The starting design is a nanobody that sits against a helix and a neighbouring strand of its target, an HTH cro/C1-type domain-containing protein from Alphaproteobacteria. All structures and binding effects described here are computed, not measured. Residues are numbered sequentially along each chain, without an antibody numbering scheme.

Target: MLMSGRQCSAARSLLGWSSAQLAEAAKVGQATVKRFEAGDSVRDTSVGAIRAALEEAGLMFIAAGESATTGGEGVRRRT

Starting nanobody: QVQLVESGGRLVQTGGSLRLSCAASGDISGIDLMGWFRQAPGKEREFVAAIDVEDGTTYYADSVAGRFTISRDNAKNTVALQMNSLKPEDTAIYYCAAIIESDDDSYTFYWGQGTQVTVSS

Folding the sequences together gives this model.
């Protein structure tokens, strides 16, 4: 469920985003993004906002051992 | 330097399936992510799918989620993209990519030559 700092850095690189661009999209401070990616603890609400911004940009995350094929209406199969 | 070689692109019918493969060689020890981007005629290159080579996390564009599956070979030098339920909108040149992240906002992308996927109606 919770996103890691490594996943955050990976996701924004796939979108071509700087840490500042992600921070603006998530409405958090750029320092918060950088601390999160460095492995520092940040508030759960900030992690949630960051993840939501990445998902709104069109990314879906699947950690090793998780499945994207379940979860009902939360997983969209349209293109 | 990293060299990437894609294979598997061809003409398929709507609803069909196709498997792309990409082999990486050279100085591959620093790669953080491997994956696929695509470029349709007259459009910008767009992200399709990627896998984190260390922790195995997979990432998908919403447009392909549930239809495409990225996987990595045991040898860690090859990634594959299984594409199911193909649509004409999936027609594009598919590029394998390897991504090396630096200690700031910088990324280095290495690209393959591209393999053409054409989905006919």
């Amino acid at each position: 469920m919770l996103m890691s700092g490594r996943q955050c850095s990976a996701a924004r690189s796939l979108l071509g985003w700087s840490s500042a661009q992600l921070a603006e999209a998530a409405k958090v401070g750029q320092a918060t993004v950088k601390r999160f990616e460095a492995g520092d603890s940040v508030r759960d609400t900030s992690v949630g906002a960051i993840r939501a911004a990445l998902e709104e940009a069109g990314l879906m995350f699947i950690a090793a051992g998780e499945s994207a094929t379940t979860g009902g209406e939360g997983v969209r199969r349209r293109t | 330097q990293v060299q990437l070689v894609e294979s598997g692109g061809r003409l398929v019918q709507t609803g069909g399936s196709l498997r792309l493969s990409c082999a990486a060689s050279g100085d591959i020890s620093g790669i953080d992510l491997m994956g696929w981007f695509r470029q349709a005629p007259g459009k910008e290159r767009e992200f399709v799918a990627a896998i984190d080579v260390e922790d195995g996390t997979t990432y998908y564009a919403d447009s392909v989620a549930g239809r495409f599956t990225i996987s990595r070979d045991n040898a860690k030098n090859t990634v594959a993209l299984q594409m199911n339920s193909l649509k004409p909108e999936d027609t594009a040149i598919y590029y394998c990519a390897a991504i090396i992240e630096s200690d700031d906002d910088s990324y280095t992308f290495y690209w393959g030559q591209g393999t053409q996927v054409t989905v006919s109606s």

The binder's Leu33, Phe47, Ala50 and Tyr59 gather around the target's helical Leu14, while binder Thr58, Tyr60 and Asp62 pair backbone to backbone with target Ile62, Met60 and Gly58. In CDR2, Asp52 and Glu54 form salt bridges with target Arg6. In CDR3, Glu101 hydrogen-bonds to target Ser9 and Ser13, and Asp105 reaches target Arg12 and Ser19. Each mutant is built on, and compared with, the running best, and all substitutions are in the binder.

The first mutant, p.Asp32Glu/p.Glu54Thr, is predicted to be neutral. In CDR1, the longer Glu32 makes a salt bridge with target Arg6, which Asp32 only grazes, while Thr54 trades its predecessor's salt bridge to that arginine for a hydrogen bond. The gain and loss may cancel. The starting design remains the running best.

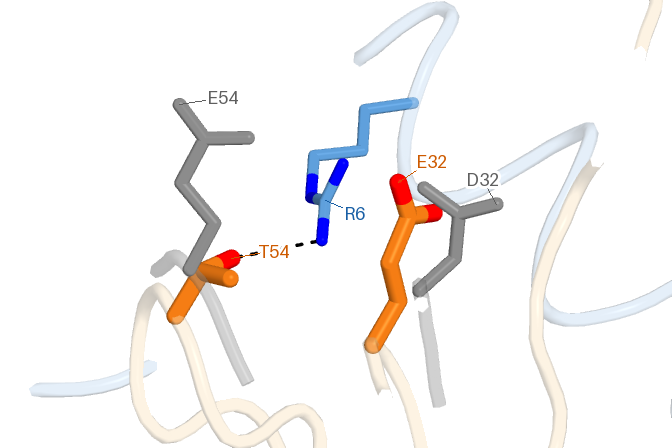
p.Asp32Glu/p.Glu54Thr beside target Arg6, with old side chains in gray, new ones in orange and target residues in blue. Dashes in these pictures mark polar contacts in a single prediction; the discussion ignores those that don't recur across predictions.

With p.Tyr107Arg/p.Phe109Tyr, the modelled interaction gets stronger. In CDR3, Arg107 rests on target Ser13 as the tyrosine did, and adds hydrogen bonds to that serine and the backbone of target Trp17. The hydroxyl of Tyr109 lets it bond to the Ser13 backbone. These polar contacts may outweigh placing Arg107 near the like-charged target Arg12, though neither substitution can be credited alone. This becomes the running best.

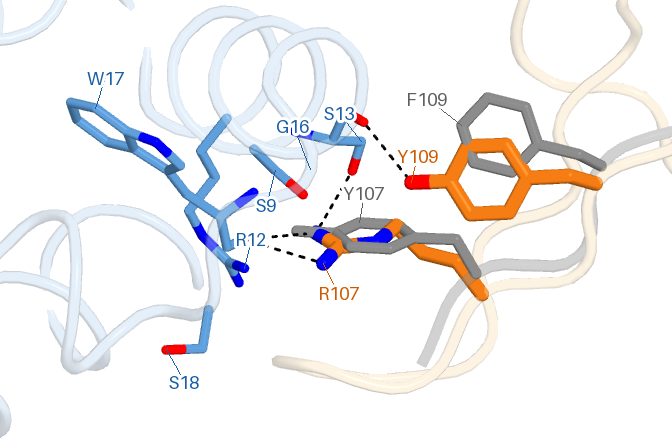
p.Tyr107Arg/p.Phe109Tyr near target Arg12, Ser13 and Trp17.

p.Leu33Met/p.Asp104Glu is expected to reduce affinity and is dropped. Met33 covers target Ala10 and Leu14 as leucine does, and CDR3 position 104 has no lasting contact with either acid. Elsewhere, Glu54 gains a salt bridge with target Arg6, but Phe37 leaves target Leu14 and Glu101 loses its bond to target Ser9. The flexible methionine may support this patch less well.

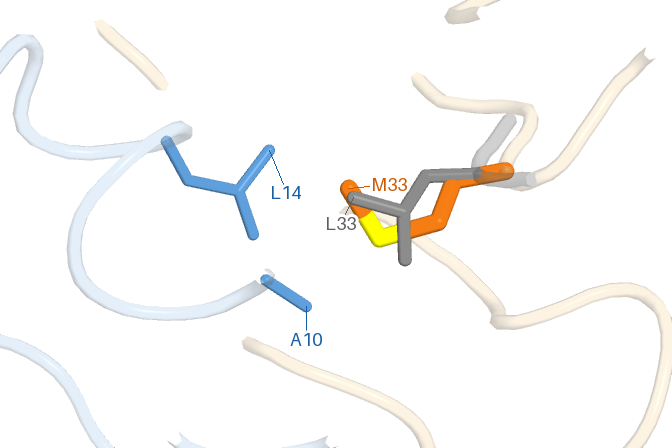
p.Leu33Met next to target Ala10 and Leu14.

The mutant p.Leu33Phe/p.Asp52Thr is predicted to bind far more weakly and is discarded. No reliable pose emerges, so its contacts are unknown. A bulky ring could crowd target Ala10 and Leu14, and threonine lacks the charge that Asp52 offers target Arg6. Either might be responsible.

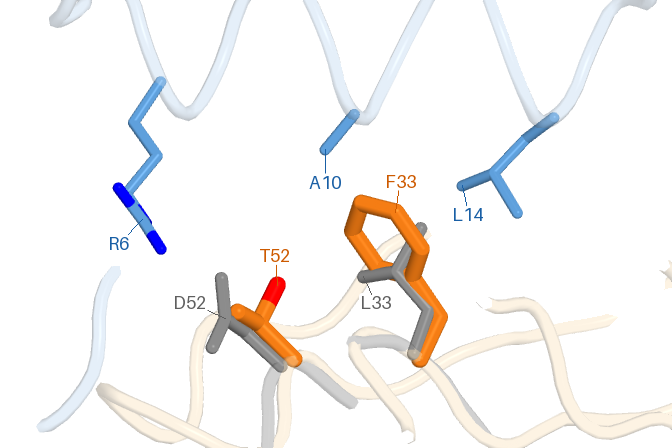
p.Leu33Phe/p.Asp52Thr with target Arg6, Ala10 and Leu14.

For p.Leu33Asn/p.Tyr59Asp, the modelled interaction gets much weaker, with no dependable placement on the target. In the running best, Tyr59 of CDR2 spans target Ala10, Ala11, Leu14 and Phe61, alongside Leu33. Small polar side chains probably cover this nonpolar surface poorly and are costly to bury. Neither is kept.

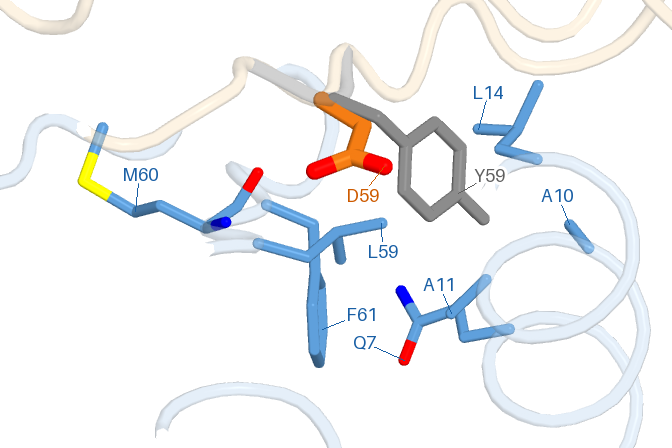
p.Tyr59Asp, laid onto the earlier design's pose, near target Ala10, Ala11, Leu14 and Phe61.

p.Thr58Leu/p.Tyr109Asn is predicted to be beneficial and becomes the running best. Leu58 in CDR2 keeps the backbone hydrogen bond to target Ile62, a contact that needs no particular side chain. Asn109 gives up the tyrosine's bond to target Ser13 and finds no steady partner. The contacts do not explain the gain.

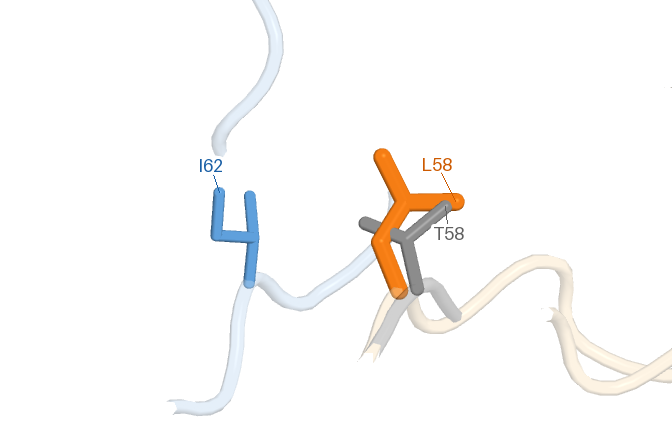
p.Thr58Leu beside target Ile62.

p.Asp52Ser/p.Asp55Ile is expected to reduce affinity sharply and is not carried forward. Both CDR2 aspartates form salt bridges with target Arg6 in the running best, whereas Ser52 has no stable contact and Ile55 merely brushes target Gly65. Glu54 also comes away from Arg6. Stripping negative charge from around the arginine is the likely cost, which new packing of Leu58 on target Ile62 does not repay.

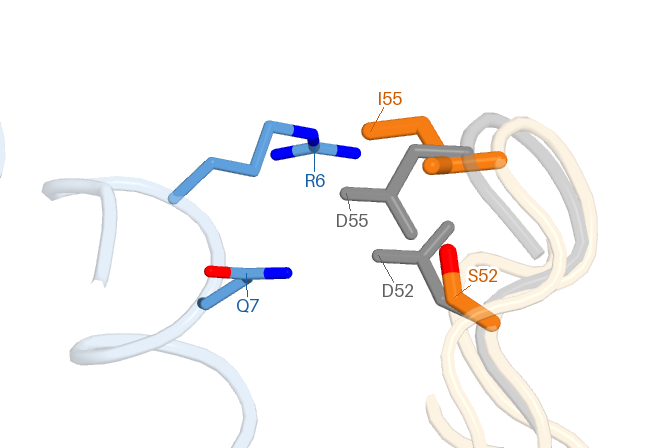
p.Asp52Ser/p.Asp55Ile near target Arg6 and Gln7.

The next mutant, p.Tyr59Val/p.Asp105Glu, is predicted to be strongly deleterious and is set aside. Its pose is too uncertain to interpret. Valine is hydrophobic but probably too short to cover the tyrosine's patch, while glutamate keeps the charge of Asp105 but may overshoot target Arg12 and Ser19. Their effects cannot be separated.

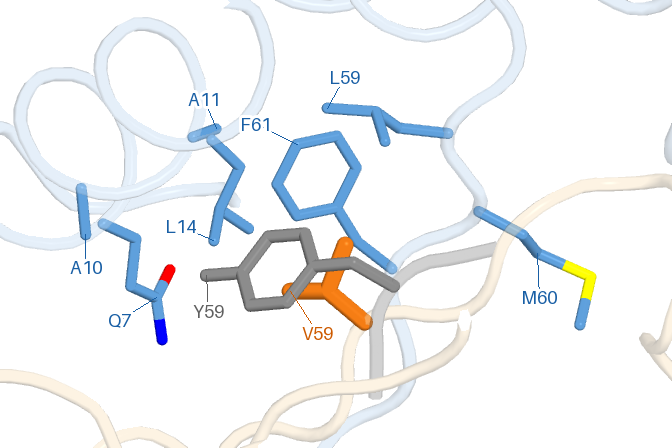
p.Tyr59Val facing target Ala10, Ala11, Leu14 and Phe61.

On its own, p.Asp105Leu makes the modelled interaction much weaker. Asp105 forms a salt bridge with target Arg12 and both hydrogen-bonds to and lies against target Ser19. Leucine, similarly branched but nonpolar, holds no steady contact, and Arg107 loses its bond to target Trp17 as well. The carboxylate appears to anchor this part of CDR3, and Asp105 stays.

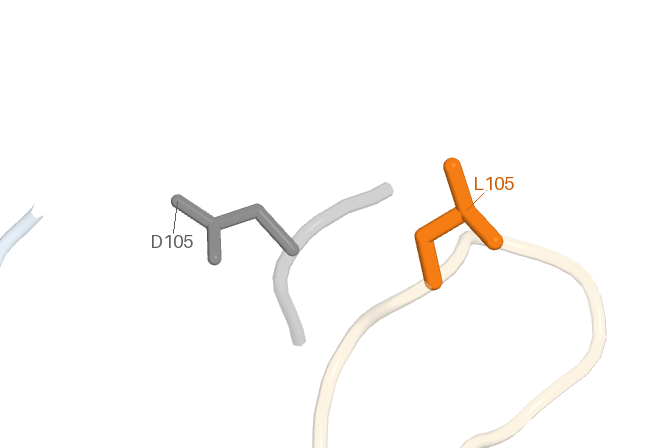
p.Asp105Leu, with the old binder laid onto the new pose and no target residue near enough to draw.

p.Glu101Ile/p.Asn109Tyr is expected to leave affinity about the same. Ile101 exchanges a hydrogen bond to target Ser9 for packing on target Ala10, and Tyr109 recovers its bond to the backbone of target Ser13. Arg107 moves a hydrogen bond from target Trp17 to Ser9. The rearrangement brings no evident net benefit, so the running best stands.

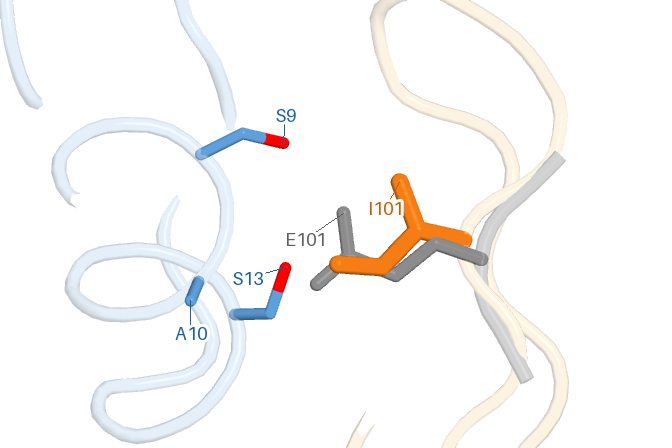
p.Glu101Ile beside target Ser9, Ala10 and Ser13.

p.Asp55Gln/p.Leu58Trp is predicted to bind more weakly and is dropped. Gln55 still touches target Arg6 but cannot form the aspartate's salt bridge. Trp58 retains the backbone bond to target Ile62 and adds packing against it. The lost charge plausibly outweighs the added surface, although the large ring may carry a cost of its own.

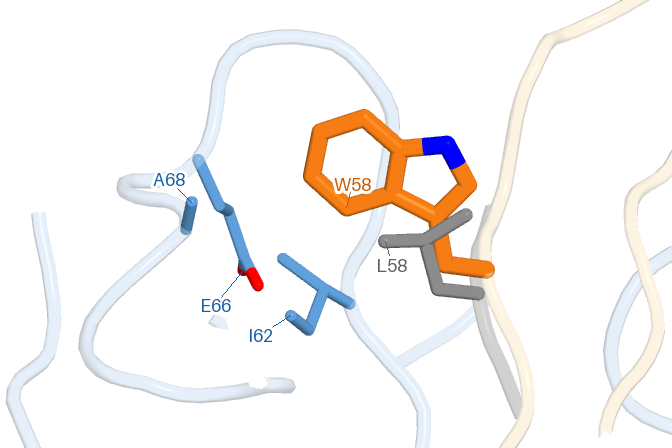
p.Leu58Trp near target Ile62, Glu66 and Ala68.

The charge reversal p.Glu54Lys is predicted to be neutral and is not retained. Lys54 lies against target Arg6 as the glutamate does, despite their like charges, while Arg107 swaps its hydrogen bonds to target Ser13 and Trp17 for packing on target Gly16. Glu54 makes no salt bridge in the running best, which may be why its charge matters little.

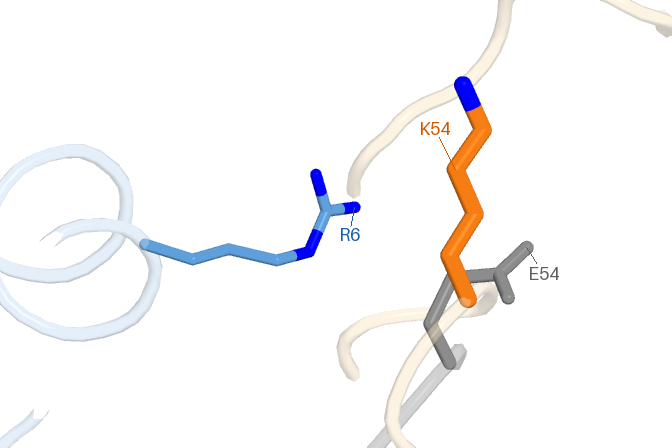
p.Glu54Lys next to target Arg6.

p.Asp52Asn is expected to reduce affinity greatly and is discarded. Asparagine has nearly the same shape but no charge; it loses the salt bridge to target Arg6 and only grazes target Ala10. The salt bridges from Asp32 and Asp55 to Arg6 vanish too, as does the packing of Glu54. Asp52 seems to hold the arginine where the other residues can reach it.

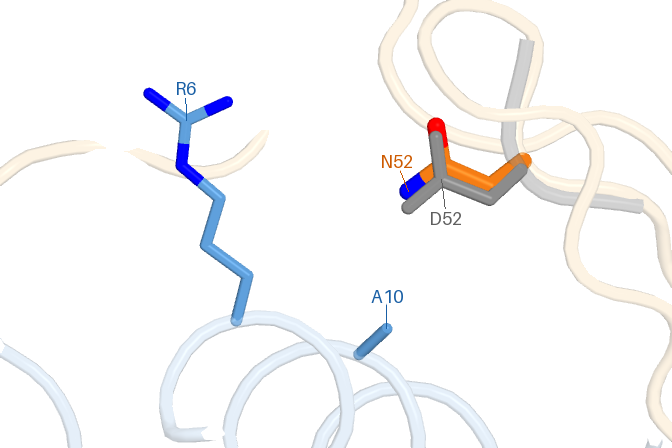
p.Asp52Asn near target Arg6 and Ala10.

With p.Asp32Gln/p.Thr57Leu, the modelled interaction gets far weaker. Gln32 forfeits the salt bridge that Asp32 makes with target Arg6 in the running best, though Glu54 picks one up. In CDR2, Leu57 packs against target Gln7, Ile62 and Ala63 but lacks the threonine hydroxyl that bonds to Gln7. Arg107 also loses its hydrogen bonds. Either substitution could be the cause, and neither is kept.

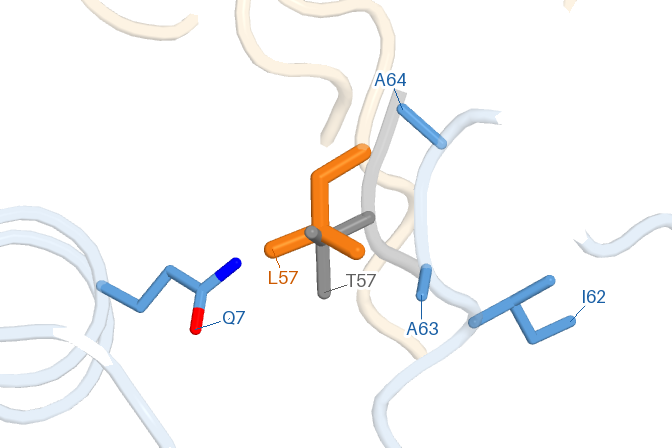
p.Asp32Gln's partner substitution, p.Thr57Leu, among target Gln7, Ile62 and Ala63.

Alone, p.Glu101Ile is predicted to bind more tightly and becomes the running best. In place of a hydrogen bond to target Ser9, isoleucine packs across target Ser9, Ala10 and Ser13, and the gain comes despite Arg107 losing its bonds to target Ser13 and Trp17. These small helical residues apparently suit a nonpolar cover better than a charge. Since the same substitution is neutral when combined with p.Asn109Tyr, Tyr109 seems to cancel its benefit.

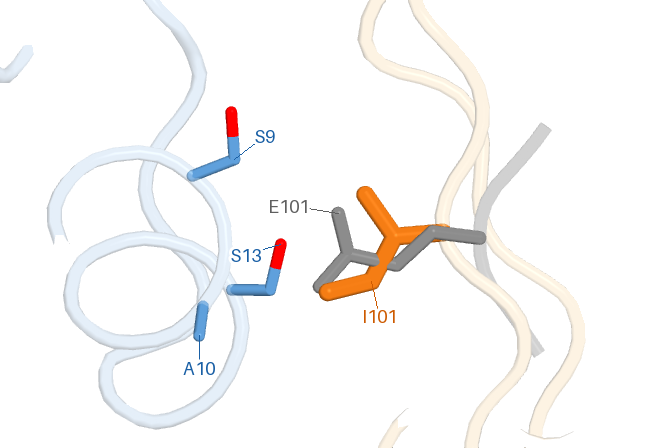
p.Glu101Ile against target Ser9, Ala10 and Ser13.

p.Leu33Phe/p.Glu54Asp is predicted to be highly deleterious, yields no trustworthy pose and is dropped. Position 54, next to target Arg6, tolerates even lysine, and the other mutant carrying Phe33 fares just as badly. Crowding of target Ala10 and Leu14 by the ring is therefore the likelier cause, though Phe33 is never tested alone.

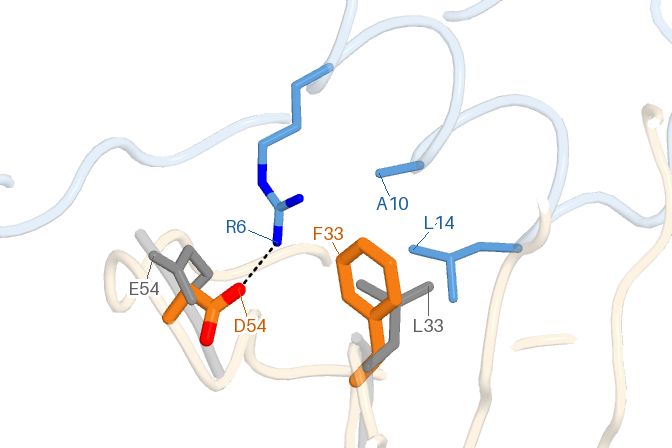
p.Leu33Phe/p.Glu54Asp with target Arg6, Ala10 and Leu14.

The best design overall carries p.Thr58Leu/p.Glu101Ile/p.Tyr107Arg/p.Phe109Asn. It is predicted to bind far more tightly than the start, with a confidently modelled interface.

Final nanobody: QVQLVESGGRLVQTGGSLRLSCAASGDISGIDLMGWFRQAPGKEREFVAAIDVEDGTLYYADSVAGRFTISRDNAKNTVALQMNSLKPEDTAIYYCAAIIISDDDSRTNYWGQGTQVTVSS

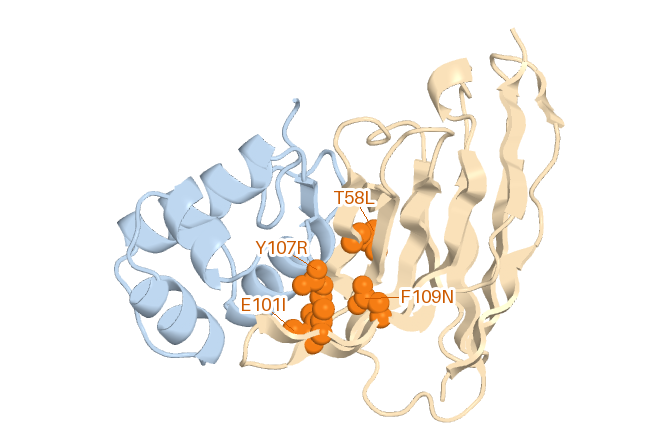
The whole final complex, with the target in pale blue, the binder in pale orange and side chains that differ from the start as orange spheres.

The predictions favor a nonpolar centre with an acidic anchor on either side. Around target Ala10 and Leu14, they favor keeping binder Leu33 and Tyr59, supported by Phe37, Phe47 and Ala50, with Ile101 extending the cover over target Ser9 and Ser13. One anchor is Asp52, which joins Asp32 and Asp55 around target Arg6. The other is Asp105, which meets target Arg12, Ser19 and, in the final design, Lys34. Binder positions 58, 60 and 62 supply backbone pairing along the target's strand, with Thr57 bonding to target Gln7. Leu58, Arg107 and Asn109 accompany predicted gains, but each arrives as part of a pair, and position 54 appears permissive.

Above all, the predictions argue against removing the charge at binder position 52 or 105. On the less direct evidence of double mutants, they also disfavor neutralizing Asp32 or Asp55, replacing Thr57 with leucine, shrinking Tyr59, exchanging Leu33 for a bulkier, more flexible or polar residue, and combining Tyr109 with Ile101.